# Fitting a helical minibinder to a HEPN domain

How does a small protein cover a surface where greasy side chains sit right beside charged ones? It has to shield the hydrocarbon from water without leaving buried charges unpaired. That is the problem posed by this mostly helical site on a HEPN domain-containing protein from Aquificota.

Target sequence: MSKGFLKTAEQLYELGKKSRGEKSEFAFRSAISRAYYGVLWYIRDFYKLRESEDLHKIVLKQIDKKHGLLVKKLFLELKYARVDADYKKKNLKDIKLIDKNTAGYYIKLANALIKYIERGL

Starting binder: MSLDLRGLSPRERRLARRRYREAVPHANLYVVRLRRRTGGRLSPAELRAQRREMIAALQKLFAAMD

In silico complex, binder last:
Amino acid sequence: MSKGFLKTAEQLYELGKKSRGEKSEFAFRSAISRAYYGVLWYIRDFYKLRESEDLHKIVLKQIDKKHGLLVKKLFLELKYARVDADYKKKNLKDIKLIDKNTAGYYIKLANALIKYIERGL
Amino acid sequence: MSLDLRGLSPRERRLARRRYREAVPHANLYVVRLRRRTGGRLSPAELRAQRREMIAALQKLFAAMD
């Protein structure tokens, strides 16, 4: 399940690079969202955590417990990026926040988090 | 929190430099977003400290991918 979300995130990233305007931005935003859920589901499965409405909080607690503050900060950064991607409107006063470089970064972060946790680091 | 190459073999130095180069742009993005989230209430010194910590975290994370 987590590999499927990450593969979808990468496919959406490639779509964003090949697209223009709103379609490109939507694809990049969707890629970040899928990358976050890929990590979320991976950690649930890796630690055999219970399914609940509060899965986000349960996973965050597990990371804090098992991997410490720095990994927790990185997971939270990905979570905040997902919230921005899913809910925040493009601000007309701001530089575009969800572009190729931003989406690429969060996909890389997601893959790195999974690898780090898998290796017991 | 910056790049530390002491005691590393030539191969380890090359990997550490690559991981550092990869981490810097992402730490810069993190600081931009952190400043926005905190409404500009963090001092320049606090932001530099957060950037250093994020670079260290990213280097550690990227090392796991090697």

The binder has 66 residues and meets the site with two helices; every residue numbered 70 or higher belongs to the target. All structures and outcomes here are computed predictions, not measurements. Each round edits the best design so far, and only edits that come out ahead are kept.

## The end of helix 2 and the face of helix 1

What does A63M do, replacing a helix 2 alanine that only grazes target Arg119? It comes out far ahead in the prediction and is kept. Met63 has no stable target contact. Elsewhere, binder Leu29 gains Tyr106 and Arg19 approaches the like-charged Lys108, but these shifts do not readily explain so large a gain.

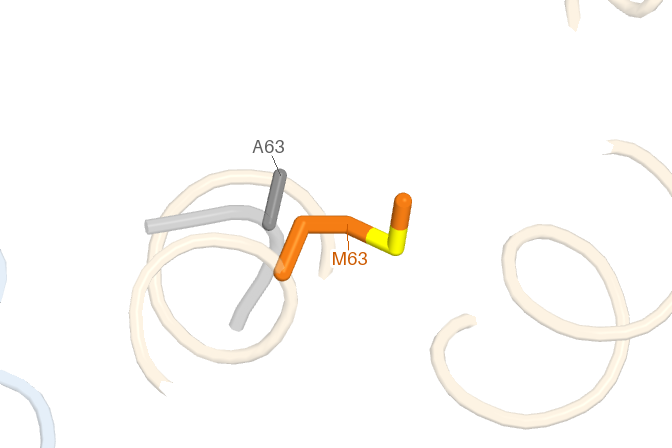
A63M, with the old side chain gray and the new one orange; target residues, blue in close-ups, are too distant to appear here. These views use one predicted model apiece and draw its polar contacts as dashes; the discussion ignores those that don't recur across predictions.

On helix 1, Tyr30 rests against target Glu77. What if Y30F removes its hydroxyl? The edit is predicted to be deleterious. Phe30 touches Lys73 and Glu77, but binder Glu22 loses its salt bridge to Lys108 and Leu29 leaves Tyr106, so the cost may lie in how the helix sits.

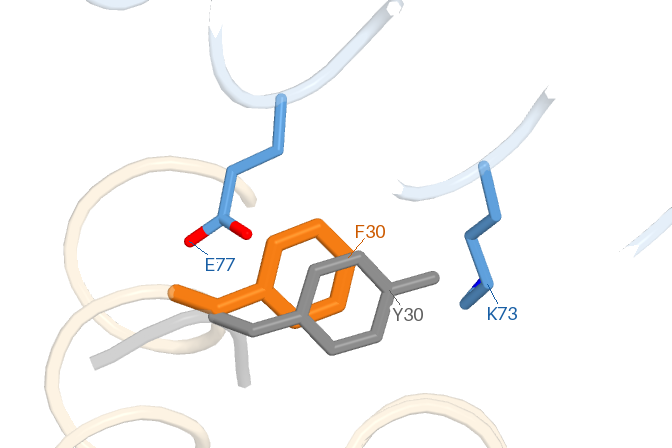
Y30F beside target Lys73 and Glu77.

How does H26M fare, where the binder's histidine lies against target Tyr105? It is predicted to be beneficial and is carried forward. Met26 keeps Tyr105 and reaches Leu109, while binder Leu29 gains Thr102 and Arg33 gains Ala81. A flexible, nonpolar chain probably fits this hydrophobic patch better.

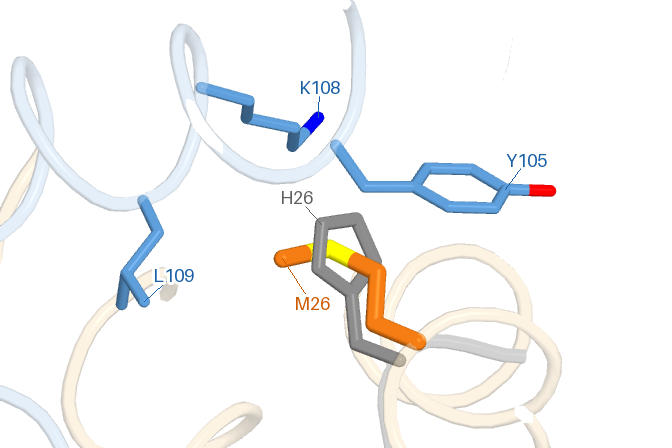
H26M with target Tyr105, Lys108 and Leu109.

Binder Glu22 forms a salt bridge with target Lys108. What happens when E22L removes the charge? The prediction is neutral, so glutamate stays. Leu22 still leans on the lysine, and added packing near the end of helix 2 may offset the lost bridge.

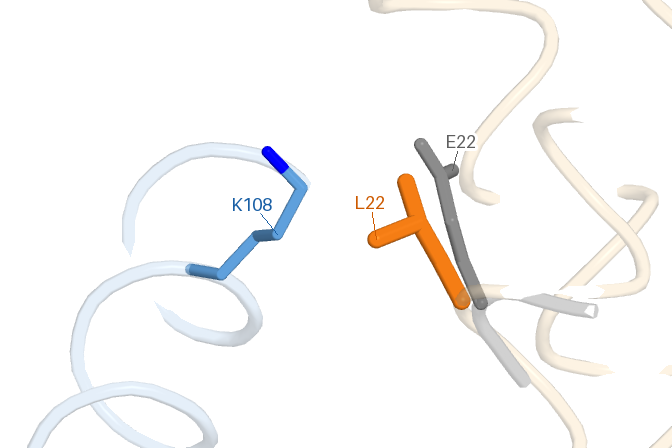
E22L next to target Lys108.

What about L29Q+Y30F, given that Leu29 touches target Thr102 and Tyr106, and Tyr30 touches Glu77? The pair comes out level with the best design so far. Gln29 hydrogen-bonds to Thr102 and meets Tyr105, while Phe30 contacts Glu77, Tyr106 and Leu109. Binder Arg33 loses its bridge to Glu77, perhaps cancelling those gains.

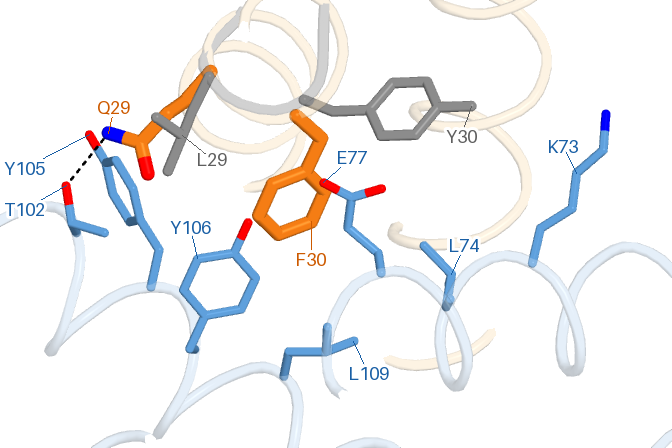
L29Q+Y30F among target residues including Glu77, Thr102, Tyr105 and Tyr106.

## The acidic patch and the hydrophobic strip

Binder Arg33 bridges target Glu77 and Asp84, touches Ala81, and hydrogen-bonds to Tyr106 and the Tyr80 backbone. Ala64 meets Tyr116 and makes a backbone hydrogen bond with Arg119. How does R33I+A64I do? It falls far behind, and the prediction cannot place the binder reliably. Removing the acids' positive partner is a plausible cause, though neither edit is tested alone.

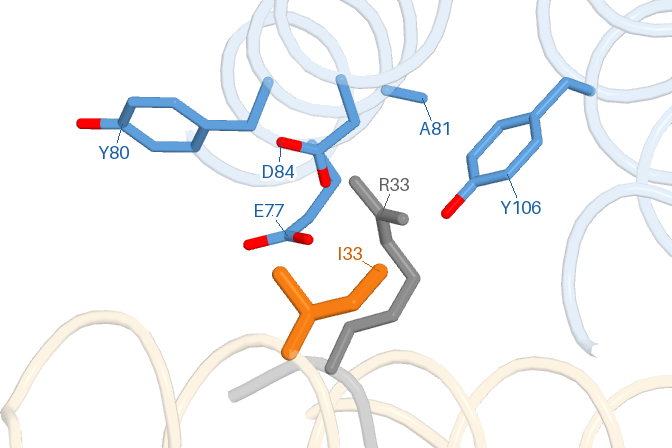
R33I with target Glu77, Tyr80, Ala81, Asp84 and Tyr106.

On helix 2, Lys60 just brushes target Tyr116, while Leu61 sits among Leu74, Ala112, Leu113 and Tyr116. What comes of K60L+L61V? The pair is predicted to be beneficial, and both edits stay. Leu60 spans Leu70 and Tyr116, Val61 retains the old contacts except Leu113, and binder Tyr30 gains a hydrogen bond to Lys73. Broader hydrophobic cover may be the reason, but the credit belongs to the pair.

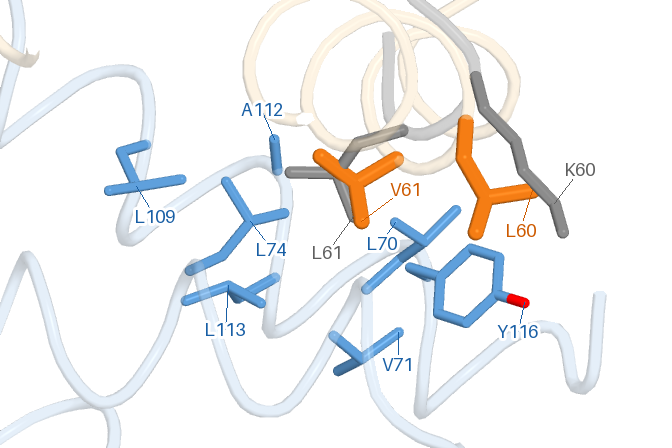
K60L+L61V against target residues including Leu70, Leu74, Ala112 and Tyr116.

Back on helix 1, Arg37 pairs with target Glu77 and lies along Tyr80. Where does R37H land? It comes out behind in the prediction. His37 hydrogen-bonds to Asp84 instead; shorter and mostly uncharged, it is probably a poorer partner for this acidic surface.

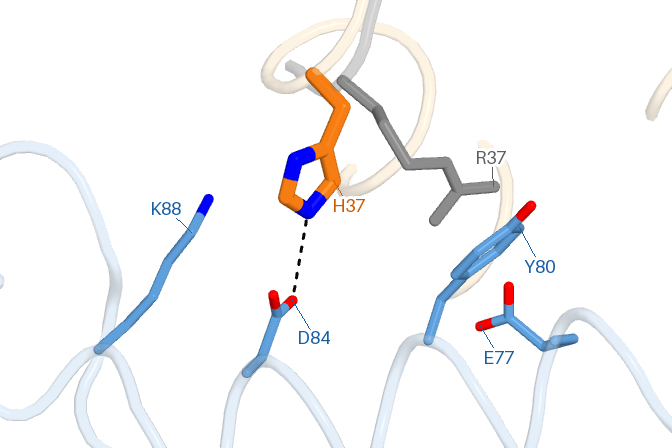
R37H near target Glu77, Tyr80, Asp84 and Lys88.

What is the effect of R33Y+D66A, changing both the arginine that bridges target Glu77 and Asp84 and the terminal aspartate that skims Arg119? Together they are predicted to be deleterious. Tyr33 makes only glancing contacts, and Ala66 remains peripheral. The lost bridges are the likelier cause, even though binder Arg37 picks up Asp84.

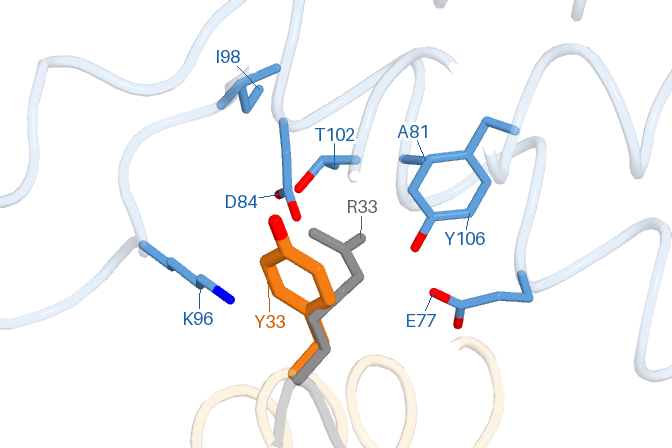
R33Y amid target residues including Glu77, Asp84 and Tyr106.

And if R33E alone reverses the charge facing target Glu77 and Asp84? The design comes out behind. Glu33 loses the arginine's bridges and its hydrogen bond to Tyr106, and sits near Asp84, where like charges would be expected to repel.

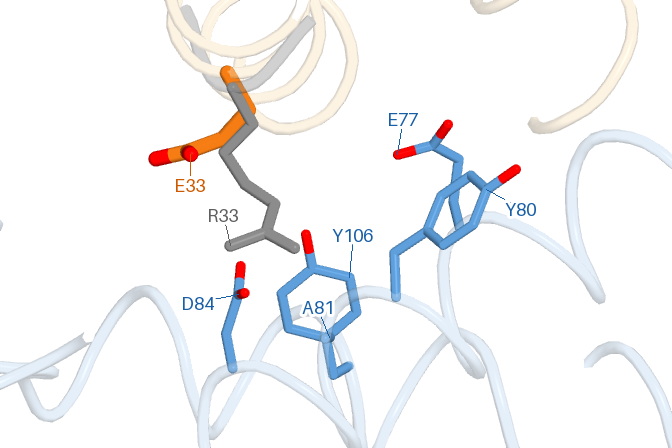
R33E with target Glu77, Tyr80, Ala81, Asp84 and Tyr106.

## Around target Lys73 and Leu74

Gln50, on binder helix 2, hydrogen-bonds to target Lys73. What does Q50F bring? It is predicted to be strongly deleterious, and no dependable bound arrangement emerges. Phenylalanine cannot reproduce the amide's hydrogen bond and may crowd the lysine, although there are no trustworthy new contacts to confirm this.

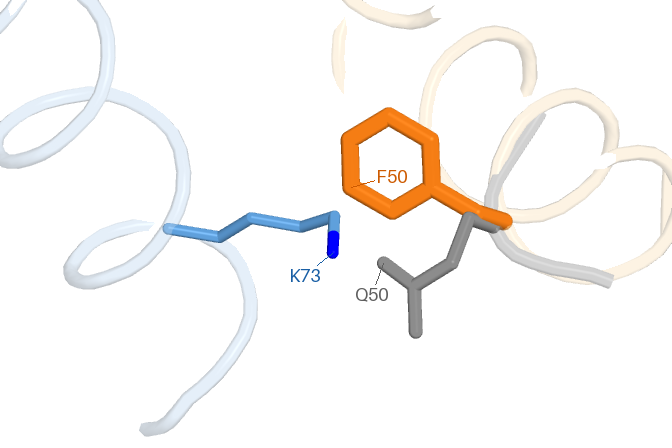
Q50F laid onto the earlier design's pose, beside target Lys73.

How about L58Y, enlarging a binder leucine that touches target Leu74? The predicted effect is neutral, and leucine stays. Tyr58 keeps Leu74 and adds Leu109, but binder Tyr30 lets go of Lys73 and Leu29 of Thr102, which looks like an even trade.

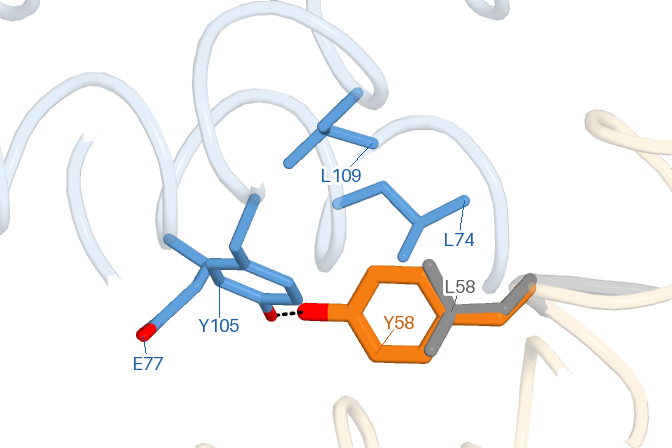
L58Y with target Leu74, Glu77, Tyr105 and Leu109.

Binder Tyr30 and Gln50 both hydrogen-bond to target Lys73, and Tyr30 also rests on Glu77. What follows from Y30E+Q50Y? The pair drops far behind in the prediction, with the binder's placement uncertain. An acid near Glu77 could be responsible, as could another bulky ring at position 50.

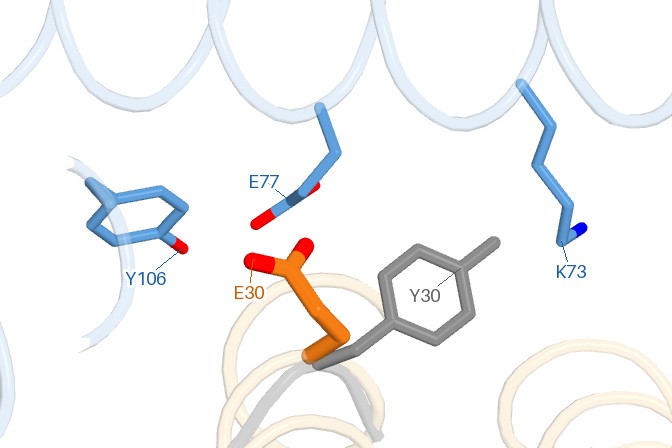
Y30E laid onto the earlier design's pose, with target Lys73, Glu77 and Tyr106.

## Along the target helix from Thr102 to Tyr116

Binder Leu29 contacts target Thr102 and Tyr106, while Met65 lies across Asn111, Ala112 and Lys115. Does the more polar L29Q+M65E change things? It is predicted to be neutral and is not kept. Gln29 hydrogen-bonds to Thr102 and touches Tyr105, and Glu65 bridges to Lys108, so polar contacts seem to compensate for lost packing.

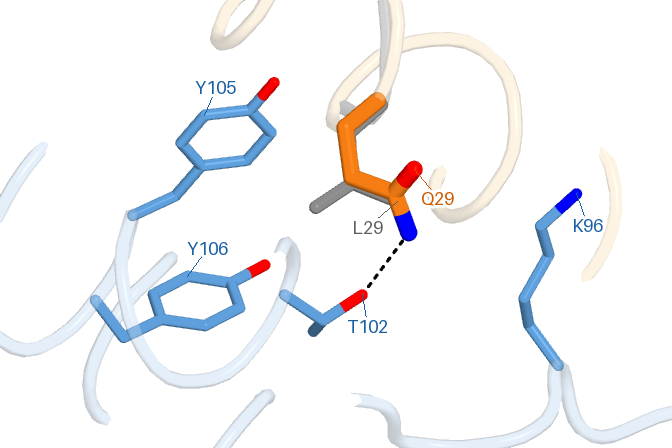
L29Q near target Lys96, Thr102, Tyr105 and Tyr106.

What of V32S, at a helix 1 valine with no lasting target contact? The prediction is essentially unchanged. Ser32 finds no steady partner either, which probably explains why the swap matters so little.

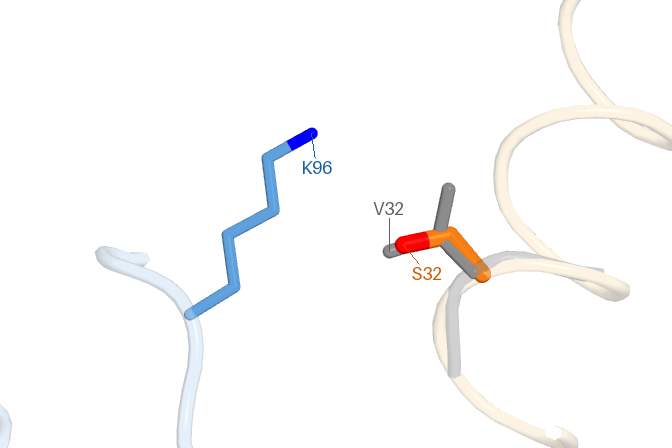
V32S with target Lys96.

Binder Arg33 still pairs with target Glu77 and Asp84, and Val61 touches Leu74, Ala112 and Tyr116. How does R33F+V61L compare? It comes out far behind the best design so far. Leu61 keeps the valine's partners, whereas Phe33 lies against Asp84 and Tyr106 without salt bridges. That points to position 33, though a contribution from V61L cannot be excluded.

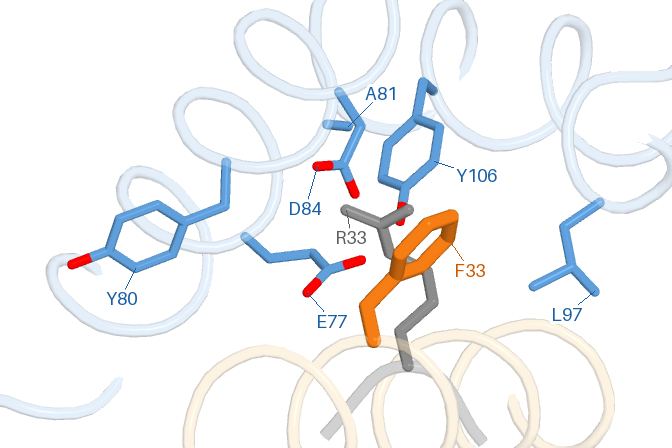
R33F among target residues including Glu77, Asp84 and Tyr106.

## The whole interface

The best design overall carries A63M+H26M+K60L+L61V. It comes out far ahead of the start, with a confidently predicted interface.

Final sequence: MSLDLRGLSPRERRLARRRYREAVPMANLYVVRLRRRTGGRLSPAELRAQRREMIAALQLVFMAMD

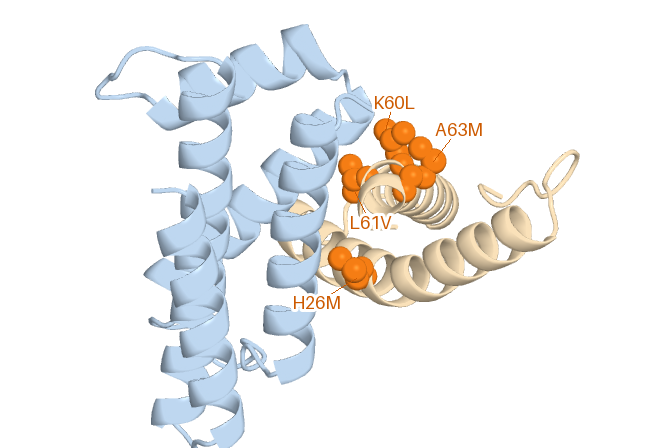
The final complex, with the target pale blue, the binder pale orange and side chains that differ from the start as orange spheres.

What does this target want from a binder? At its acidic patch, Glu77 and Asp84, the predictions favor long, positive side chains: binder Arg33 and Arg37. Around target Lys73 they favor hydrogen bonds from Tyr30 and Gln50, accompanied by a salt bridge from the untested Glu53.

Elsewhere they favor nonpolar packing, with Met26 against target Tyr105 and the Leu60 and Val61 pair over Leu70, Leu74, Ala112 and Tyr116. Met63 is strongly favored too, for reasons the contacts leave unclear. Binder positions 22, 29, 32, 58 and 65 tolerate the edits tried, some only tested in pairs, without predicted gain.

The changes to avoid, according to the predictions, are those that strip the target's charges of their partners: an acid, ring or hydrocarbon replacing Arg33, histidine at 37, an aromatic ring at 50, or removal of the Tyr30 hydroxyl on its own.